Side-chain recognition between a nanobody and a YecA family protein

The starting design was a nanobody of 123 residues, modelled against a YecA family protein from Comamonas. All structures and binding effects described here were computed, and none was measured.

Target sequence: MSTTLEQLFSQFTNAAQAARDQQDKWLIIDPVYEHLETLQDAALEQVLPHILTLIETYPELDYGGPGPFGSLIEEHPMAAYTPALLASLERQPSVQVMGWLDRTMRVDEDFQRGDPNPVGAAEFAAVLRKIVDSPLASDECKEFAQISLKELK

Starting design: DVQLVESGGGLVQPGGSLRLSCAASGFTFSDYAMSWFRQAPGKEREFIGAITKRTLRTYYADSEKGRFTISRDNSKNTLYLQMNSLRPEDTAVYYCAAAEFPAGDRLHYYKYWGQGTLVTVSS

Here is the predicted structure of the unmutated complex.
């Protein structure tokens, strides 16, 4: 769709590769912060697939907590992003996406009434059980999934 | 002129509670993520947590999970920090800061800072 988004995510892909190779998370986190206004100006439906593709390509990276991507998505209603997060975990488990989705399970009832989450605890738990046994999941992902399952109960 | 003014600091006994406020003026408060930091004597400034602009999602440093609660009221241009179960190691000057996005402890992304309010936890 946008040539600007494609160019940015090409740059972010190169930055993520460098962050992995040099074991320096700031090599991807800082460039994303520097362009965050541009990402914020685009519709979430256009940006979120690019974010998830990047994370699925480099699922072991730390993109920050919540990081620039997390900050961008969490300014939107949960319904706008949580189904895409769940689908991403089905394709390629990552601690980053699990963490974002886990956060949506920890809001209180008053918050949920104002911002309904179409992904429920049972749906999330089902995906977490798959992650525990997934050959695509790192040991860190499996450990996170086990802790998250325990706390959901 | 942009101002962030913290208040509510003071002397409290261990195990006590305090509620800090940060009053903002001179900018569109709801366009900024807000954060709390603290700085103990002789130590570096430490990130406590942050809250998003409008969806009010919160983030906390791992060391502060469960004792501190961040909230904001955009209609009053005010940020809050509720601190419970205070310990002597919580003694510090507490600062609020504004950035267009939560940036954790990456200080250069914070555009505006308050002057700080002193919290002393002592028996």
């Amino acid at each position: 769709m946008s040539t600007t988004l494609e160019q940015l995510f090409s740059q972010f892909t190169n930055a993520a590769q460098a962050a992995r190779d040099q074991q320096d998370k700031w090599l991807i986190i800082d460039p994303v912060y520097e362009h965050l206004e541009t990402l914020q100006d685009a519709a979430l439906e256009q940006v979120l697939p690019h974010i998830l593709t990047l994370i699925e390509t480099y699922p072991e990276l730390d993109y920050g907590g919540p990081g620039p991507f997390g900050s961008l998505i969490e300014e939107h209603p949960m319904a706008a992003y949580t189904p895409a997060l769940l689908a991403s975990l089905e394709r390629q488990p990552s601690v980053q996406v699990m963490g974002w989705l886990d956060r949506t399970m920890r809001v209180d009832e008053d918050f949920q009434r104002g911002d309904p989450n179409p992904v429920g605890a049972a749906e999330f738990a089902a995906v977490l059980r798959k992650i525990v046994d997934s050959p695509l999941a790192s040991d860190e992902c499996k450990e996170f999934a086990q802790i998250s399952l325990k706390e959901l109960k | 002129d942009v101002q962030l003014v913290e208040s509510g600091g003071g002397l409290v006994q261990p195990g006590g509670s305090l509620r800090l406020s940060c009053a903002a003026s001179g900018f569109t408060f709801s366009d900024y993520a807000m954060s709390w930091f603290r700085q103990a004597p002789g130590k570096e400034r430490e990130f406590i947590g942050a809250i998003t602009k409008r969806t009010l999602r919160t983030y906390y440093a791992d060391s502060e999970k469960g004792r501190f609660t961040i909230s904001r009221d955009n209609s009053k241009n005010t940020l809050y920090l509720q601190m419970n179960s205070l310990r002597p190691e919580d003694t510090a000057v507490y600062y609020c800061a504004a950035a267009e996005f939560p940036a954790g402890d990456r200080l250069h992304y914070y555009k505006y800072w308050g002057q700080g309010t002193l919290v002393t936890v002592s028996s």

Numbering runs sequentially along each chain, without an antibody scheme. The nanobody sat on an acidic, largely helical surface. In its CDR2 loop, residues 52 to 59 gathered around target Glu74 and Glu75. In CDR3, Phe101, Pro102 and Ala103 covered target Tyr33, Leu36, Gln40 and Ser71, while Arg106 and Tyr109 converged on target Asp30. Every substitution was made in the binder, on the best design so far.

1. The first variant was Arg54His/Tyr59Ile. Arg54 had hydrogen-bonded through its backbone to target Glu75, while Tyr59 lay against target Pro66, Glu74 and Arg103 and hydrogen-bonded to Glu74. For this pair, the model expected binding to fall sharply, and the starting design was retained. The variant could not be placed reliably. Loss of the tyrosine's ring and hydroxyl was a plausible cause, though neither substitution was tested alone.

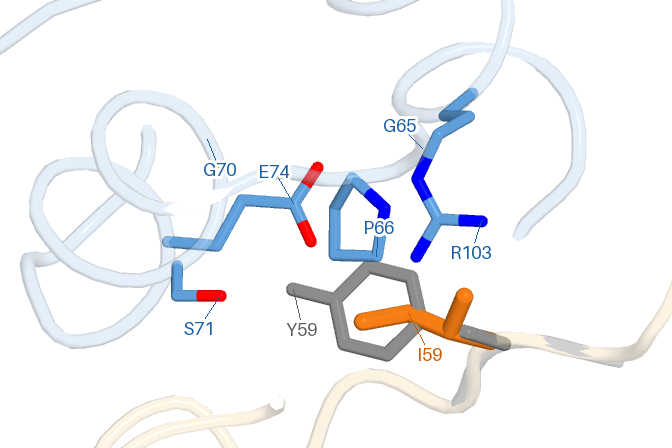
Tyr59Ile is laid onto the earlier pose near target Pro66, Glu74 and Arg103, with the old side chain gray, the new one orange and target residues blue. Only one of the repeated predictions is pictured each time, with dashes for its possible hydrogen bonds; the discussion ignores those that don't recur across predictions.

2. His108Lys altered a CDR3 residue that had no steady contact. Against the target, this form was predicted to perform better than the starting design, and it was carried forward. Lys108 formed a salt bridge with target Asp30. Longer than histidine and more dependably charged, lysine probably suited this acidic patch better.

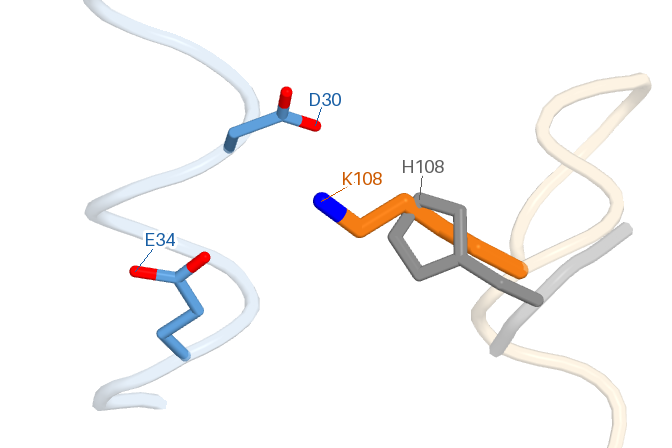
His108Lys is shown with target Asp30 and Glu34.

3. Phe101Arg/Tyr109Leu replaced two aromatic residues in CDR3. Phe101 had rested on target Leu36, Glu37 and Gln40, while Tyr109 touched target Tyr33 and hydrogen-bonded to the backbone and side chain of Asp30. With both substitutions, computed binding came out far weaker than for the best design so far, and they were dropped. No dependable arrangement emerged. Leucine lacks the hydroxyl for those bonds, and arginine may have been a poor neighbour for target Leu36.

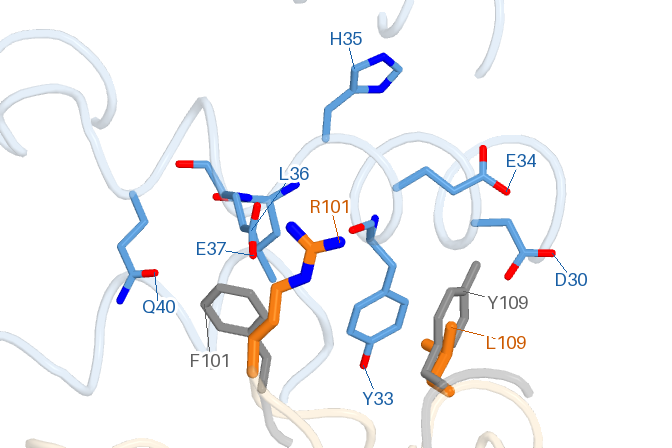
Phe101Arg/Tyr109Leu is laid onto the earlier pose near target Asp30, Tyr33, Leu36 and Gln40.

4. Thr52Met/Phe101Arg combined the same replacement of Phe101 with a change at CDR2 Thr52, which had touched target Glu75. For the complex, this was modelled as a strongly affinity-reducing change, and it was set aside. The binding geometry was again uncertain. Suspicion fell on Phe101Arg, shared with the preceding variant, although its partners could have done harm of their own.

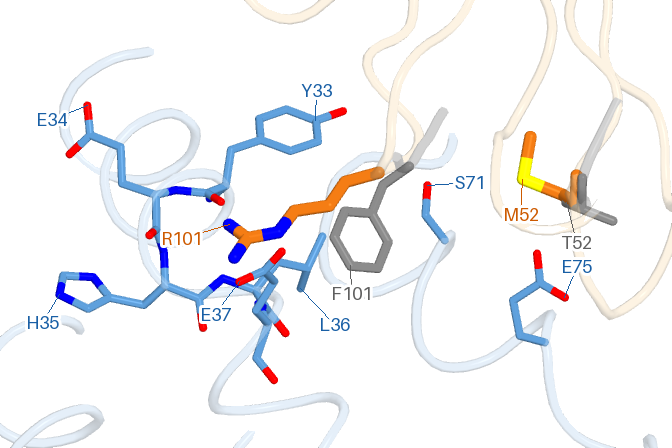
Thr52Met/Phe101Arg is laid onto the earlier pose near target Leu36, Glu37 and Glu75.

5. Thr52Ile/Pro102Ile put an isoleucine in each contacting loop. Thr52 had touched target Glu75, while Pro102 rested on target Ser71 and made backbone hydrogen bonds to Tyr33 and Ser71. Carrying both, the nanobody was predicted to bind more strongly, and it became the best design so far. Ile52 reached target Glu74 as well as Glu75, and Ile102 kept the backbone bonds while settling against target Pro66. Added nonpolar contact at either site could have explained the gain.

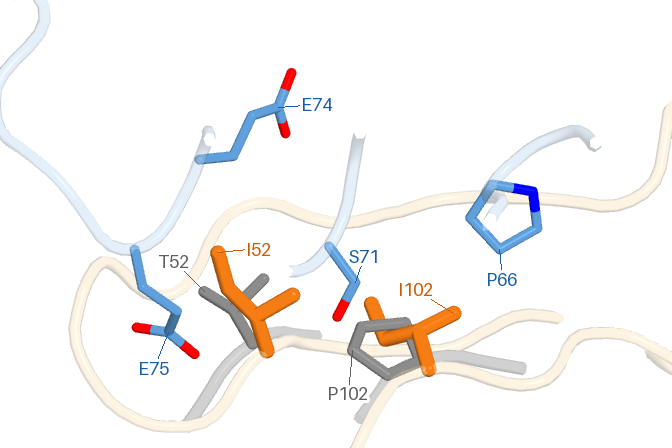
Thr52Ile/Pro102Ile is shown with target Pro66, Ser71, Glu74 and Glu75.

6. Glu100Lys/Arg106Lys changed two charged CDR3 residues. Glu100 had lain near the like charge of target Glu37, while Arg106 leaned on target Trp26 and formed a salt bridge with Asp30. The model expected binding to fall steeply, and the pair was not kept. Lys100 gained a salt bridge to target Glu37. Lys106 still touched target Trp26 but lost the bridge to Asp30, and binder Tyr109 lost its bond to that residue's backbone. These losses may have outweighed the new ion pair.

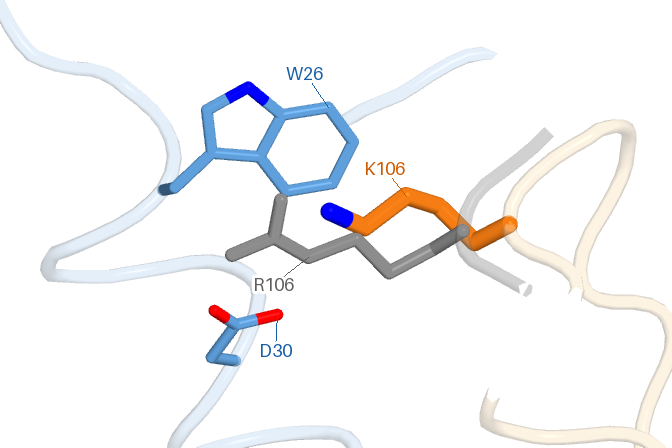
Arg106Lys is shown with target Trp26 and Asp30.

7. Glu100Lys was then made alone, reversing the charge beside target Glu37. This form was predicted to perform on a par with the best design so far, which stayed in place. The salt bridge to Glu37 formed again, to no evident benefit. The comparison implicated Arg106Lys in the preceding loss, probably because lysine could not reproduce the hydrogen bonding of arginine's broad guanidinium group.

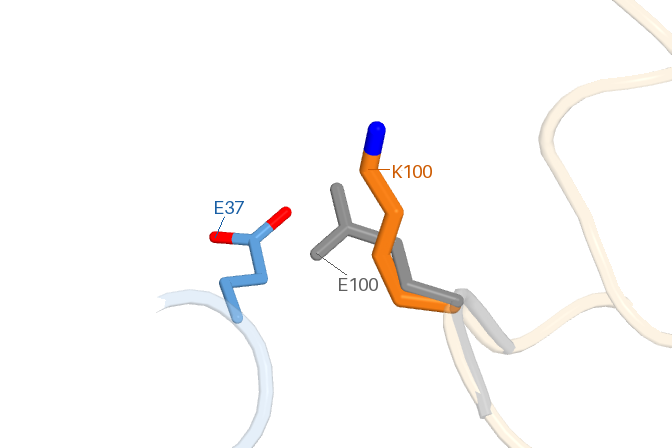
Glu100Lys is shown with target Glu37.

8. Glu100His replaced the same acid near target Glu37 with a mostly neutral ring. Computed binding came out about equal to that of the best design so far, and Glu100 remained. His100 only grazed target Glu37. Since neither removing nor reversing the charge helped, the apparent repulsion probably cost little.

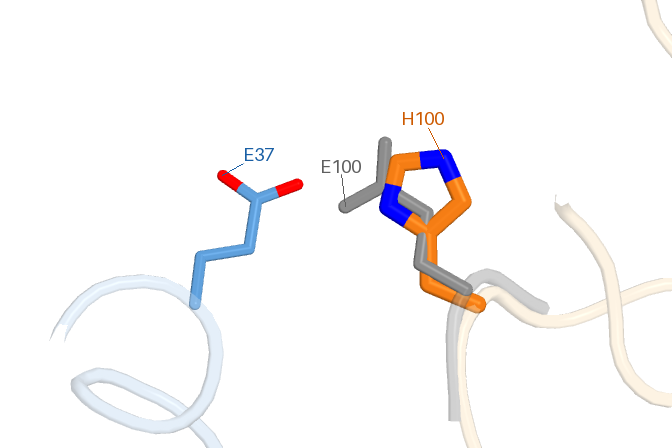
Glu100His is shown with target Glu37.

9. Tyr59Gln/Ala103Leu altered both loops. Tyr59 had contacted target Pro66, Glu74 and Arg103, with hydrogen bonds to Glu74 and the Gly70 backbone, while Ala103 just brushed target Tyr33. In the modelled complex this was a severely affinity-reducing change, and it was discarded. With no trustworthy placement, the cause remained open between lost aromatic packing at position 59 and crowding at position 103.

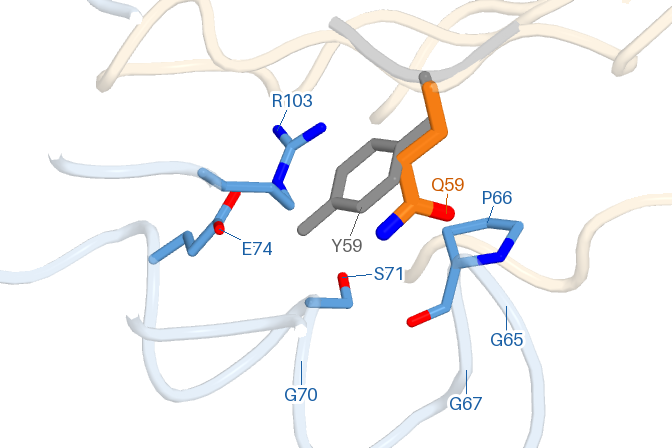
Tyr59Gln is laid onto the earlier pose near target Pro66, Gly70, Glu74 and Arg103.

10. Ile52Thr/Arg57Phe restored one CDR2 residue and made another aromatic. Ile52 had touched target Glu74 and Glu75. Arg57 had lain against target Glu74 and Phe111, with a hydrogen bond to Tyr81 and a salt bridge to Asp115. Carrying this pair, the nanobody was expected to be a stronger binder, and both were adopted. Thr52 touched target Glu75, Phe57 fitted against target Glu74, Arg103, Thr104 and Arg113, and binder Thr55 also met Arg113. Packing around the ring may have offset the lost polar bonds, but the threonine could equally have contributed.

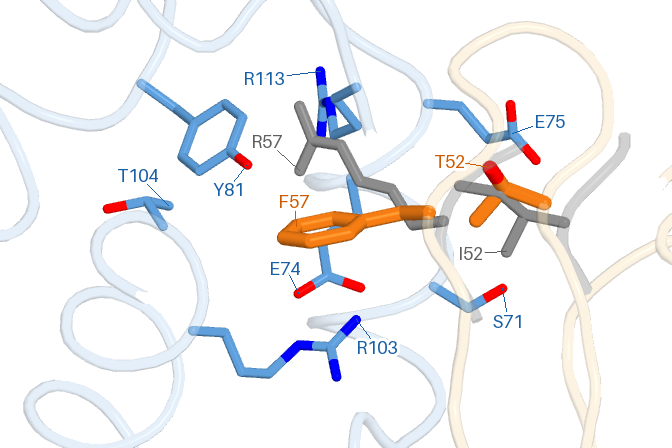
Ile52Thr/Arg57Phe is shown with target Glu74, Glu75, Arg103, Thr104 and Arg113.

11. Leu56Gly/Phe57Ile replaced that ring and its neighbour Leu56, which had made only glancing contact with target Gln112 and Arg113. The model expected binding to drop greatly, and neither substitution was kept. Gly56 had no steady partner, and Ile57 touched target Glu74, Phe111 and Arg113 but not Arg103 or Thr104. A branched side chain may have fitted less well, or glycine may have loosened the loop.

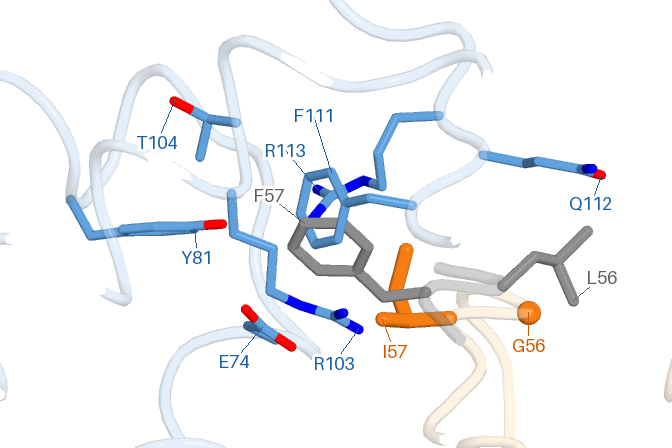
Leu56Gly/Phe57Ile is shown with target Glu74, Arg103, Thr104, Phe111 and Arg113.

12. Thr55Lys/Tyr59Trp enlarged two CDR2 residues. Thr55 had hydrogen-bonded to the target Glu74 backbone and touched Glu75 and Arg113. Tyr59 now lay on target Gly65 and Pro66, bonding to the glycine's backbone. Against the target, this form was predicted to perform worse than the best design so far, and it was dropped. Yet Lys55 bonded to the backbones of target Glu74 and His76 and paired with Asp115, while Trp59 bonded to target Glu74. The Gly65 bond disappeared, as did the contact of binder Phe57 with target Arg113, but the contacts gave no clear explanation.

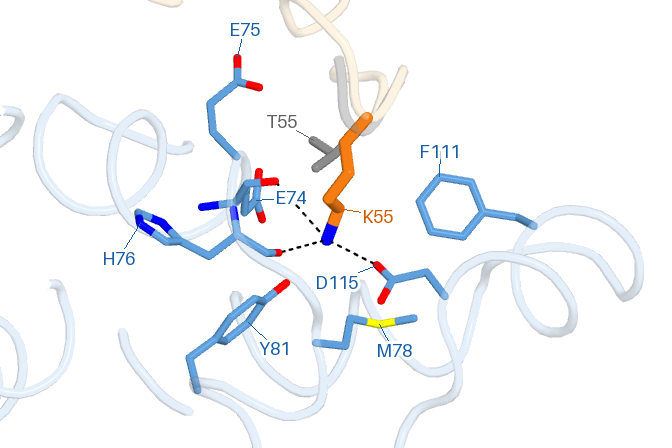
Thr55Lys is shown with target Glu74, Glu75, His76 and Asp115.

13. Phe57Arg/Lys111Asp removed the ring lying against target Glu74, Arg103, Thr104 and Arg113, and reversed the charge of a CDR3 lysine with no steady contact. With these substitutions, predicted binding came out stronger, giving a new best design so far. Arg57 hydrogen-bonded to target Tyr81 and the backbones of Glu74 and His76, and regained its salt bridge to Asp115. That network offered a possible reason. Binder Asp111 made no lasting contact, but an indirect effect on the loop could not be excluded, especially as arginine had earlier been replaced in a variant that also improved.

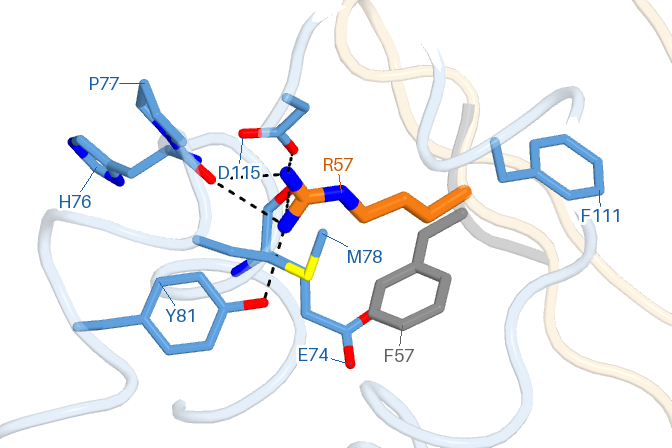
Phe57Arg is shown with target Glu74, His76, Tyr81 and Asp115.

14. Thr58Asp/Lys108Ala changed a CDR2 threonine whose backbone bonded to target Arg103, and a lysine that by now only skimmed target Asp30 and Glu34. For the complex, this was computed to be a strongly affinity-reducing change, and it was rejected. The model settled on no convincing placement. Both substitutions made the binder more negative, which probably suited the acidic surface poorly.

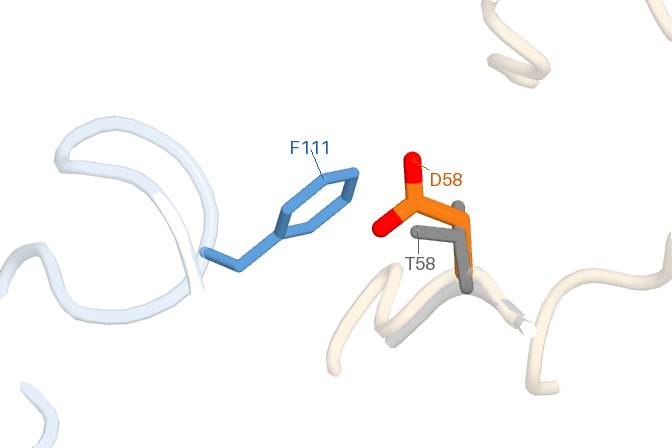
Thr58Asp is laid onto the earlier pose near target Phe111.

15. Ala103Tyr enlarged the small CDR3 residue resting on target Tyr33. Carrying it, the nanobody was predicted to be a far weaker binder than the best design so far, so alanine stayed. Tyr103 still touched target Tyr33, but hydrogen bonds were lost from binder Lys53 to target Gln40 and from binder Tyr109 to the target Asp30 backbone. The added bulk seemed to have disturbed the seating of both loops.

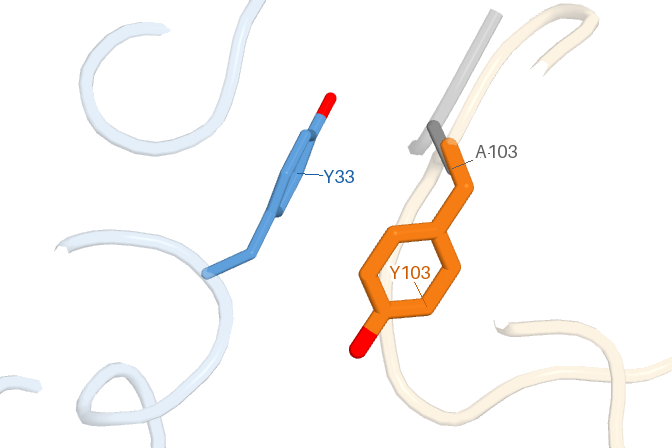
Ala103Tyr is shown with target Tyr33.

16. Leu56Gly/Arg57Ile replaced a leucine lightly touching target Phe111 and the arginine bonded to target Glu74, His76, Tyr81 and Asp115. The model expected a large fall in binding, and the pair was not adopted. Gly56 had no steady contact, and Ile57 met only target Phe111. New contacts from binder Thr58 and Tyr60 to target Asp110 apparently could not compensate for the lost polar network, a more flexible loop, or both.

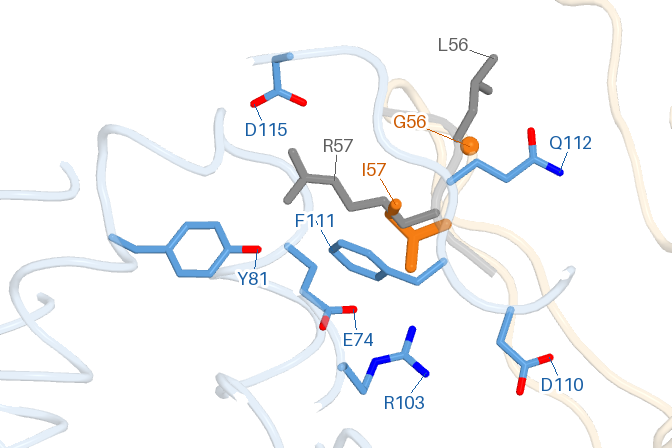
Leu56Gly/Arg57Ile is shown with target Glu74, Tyr81, Asp110, Phe111 and Asp115.

The best design overall was variant 13, whose predicted binding ranked far above that of the start and whose interface was modelled with confidence. Positions 52 and 57 had returned to their original residues, leaving Pro102Ile/His108Lys/Lys111Asp as the net change.

Final design: DVQLVESGGGLVQPGGSLRLSCAASGFTFSDYAMSWFRQAPGKEREFIGAITKRTLRTYYADSEKGRFTISRDNSKNTLYLQMNSLRPEDTAVYYCAAAEFIAGDRLKYYDYWGQGTLVTVSS

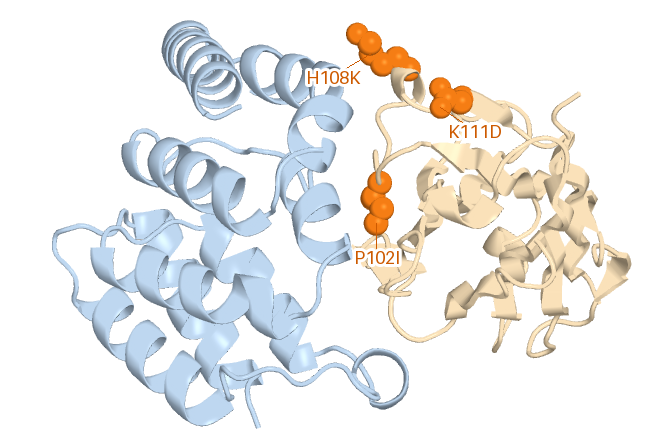
The whole final complex is shown with the target pale blue, the binder pale orange and the side chains that differ from the start as orange spheres.

The predictions favored a binder that met this target's acidic patches with hydrogen bonds and well-placed positive charge. In CDR2, residues 52 to 55 held target Glu74 and Glu75, partly through backbone bonds. Position 57 was served by arginine reaching target Asp115, although phenylalanine was also accommodated, and Tyr59 supplied a ring against target Gly65 and Pro66. In CDR3, the preferred set was Phe101 against target Leu36, Ile102 against target Pro66, a small Ala103 against target Tyr33, and Arg106, Lys108 and Tyr109 around target Asp30. Charge at position 100 mattered little, and the contribution of binder Asp111 remained unresolved.

The clearest things to avoid were bulk at position 103 and lysine in place of Arg106. On the less direct evidence of paired substitutions, the predictions also disfavored replacing Tyr59, Phe101 or Tyr109, combining Gly56 with Ile57, and adding an acid at position 58 while removing Lys108.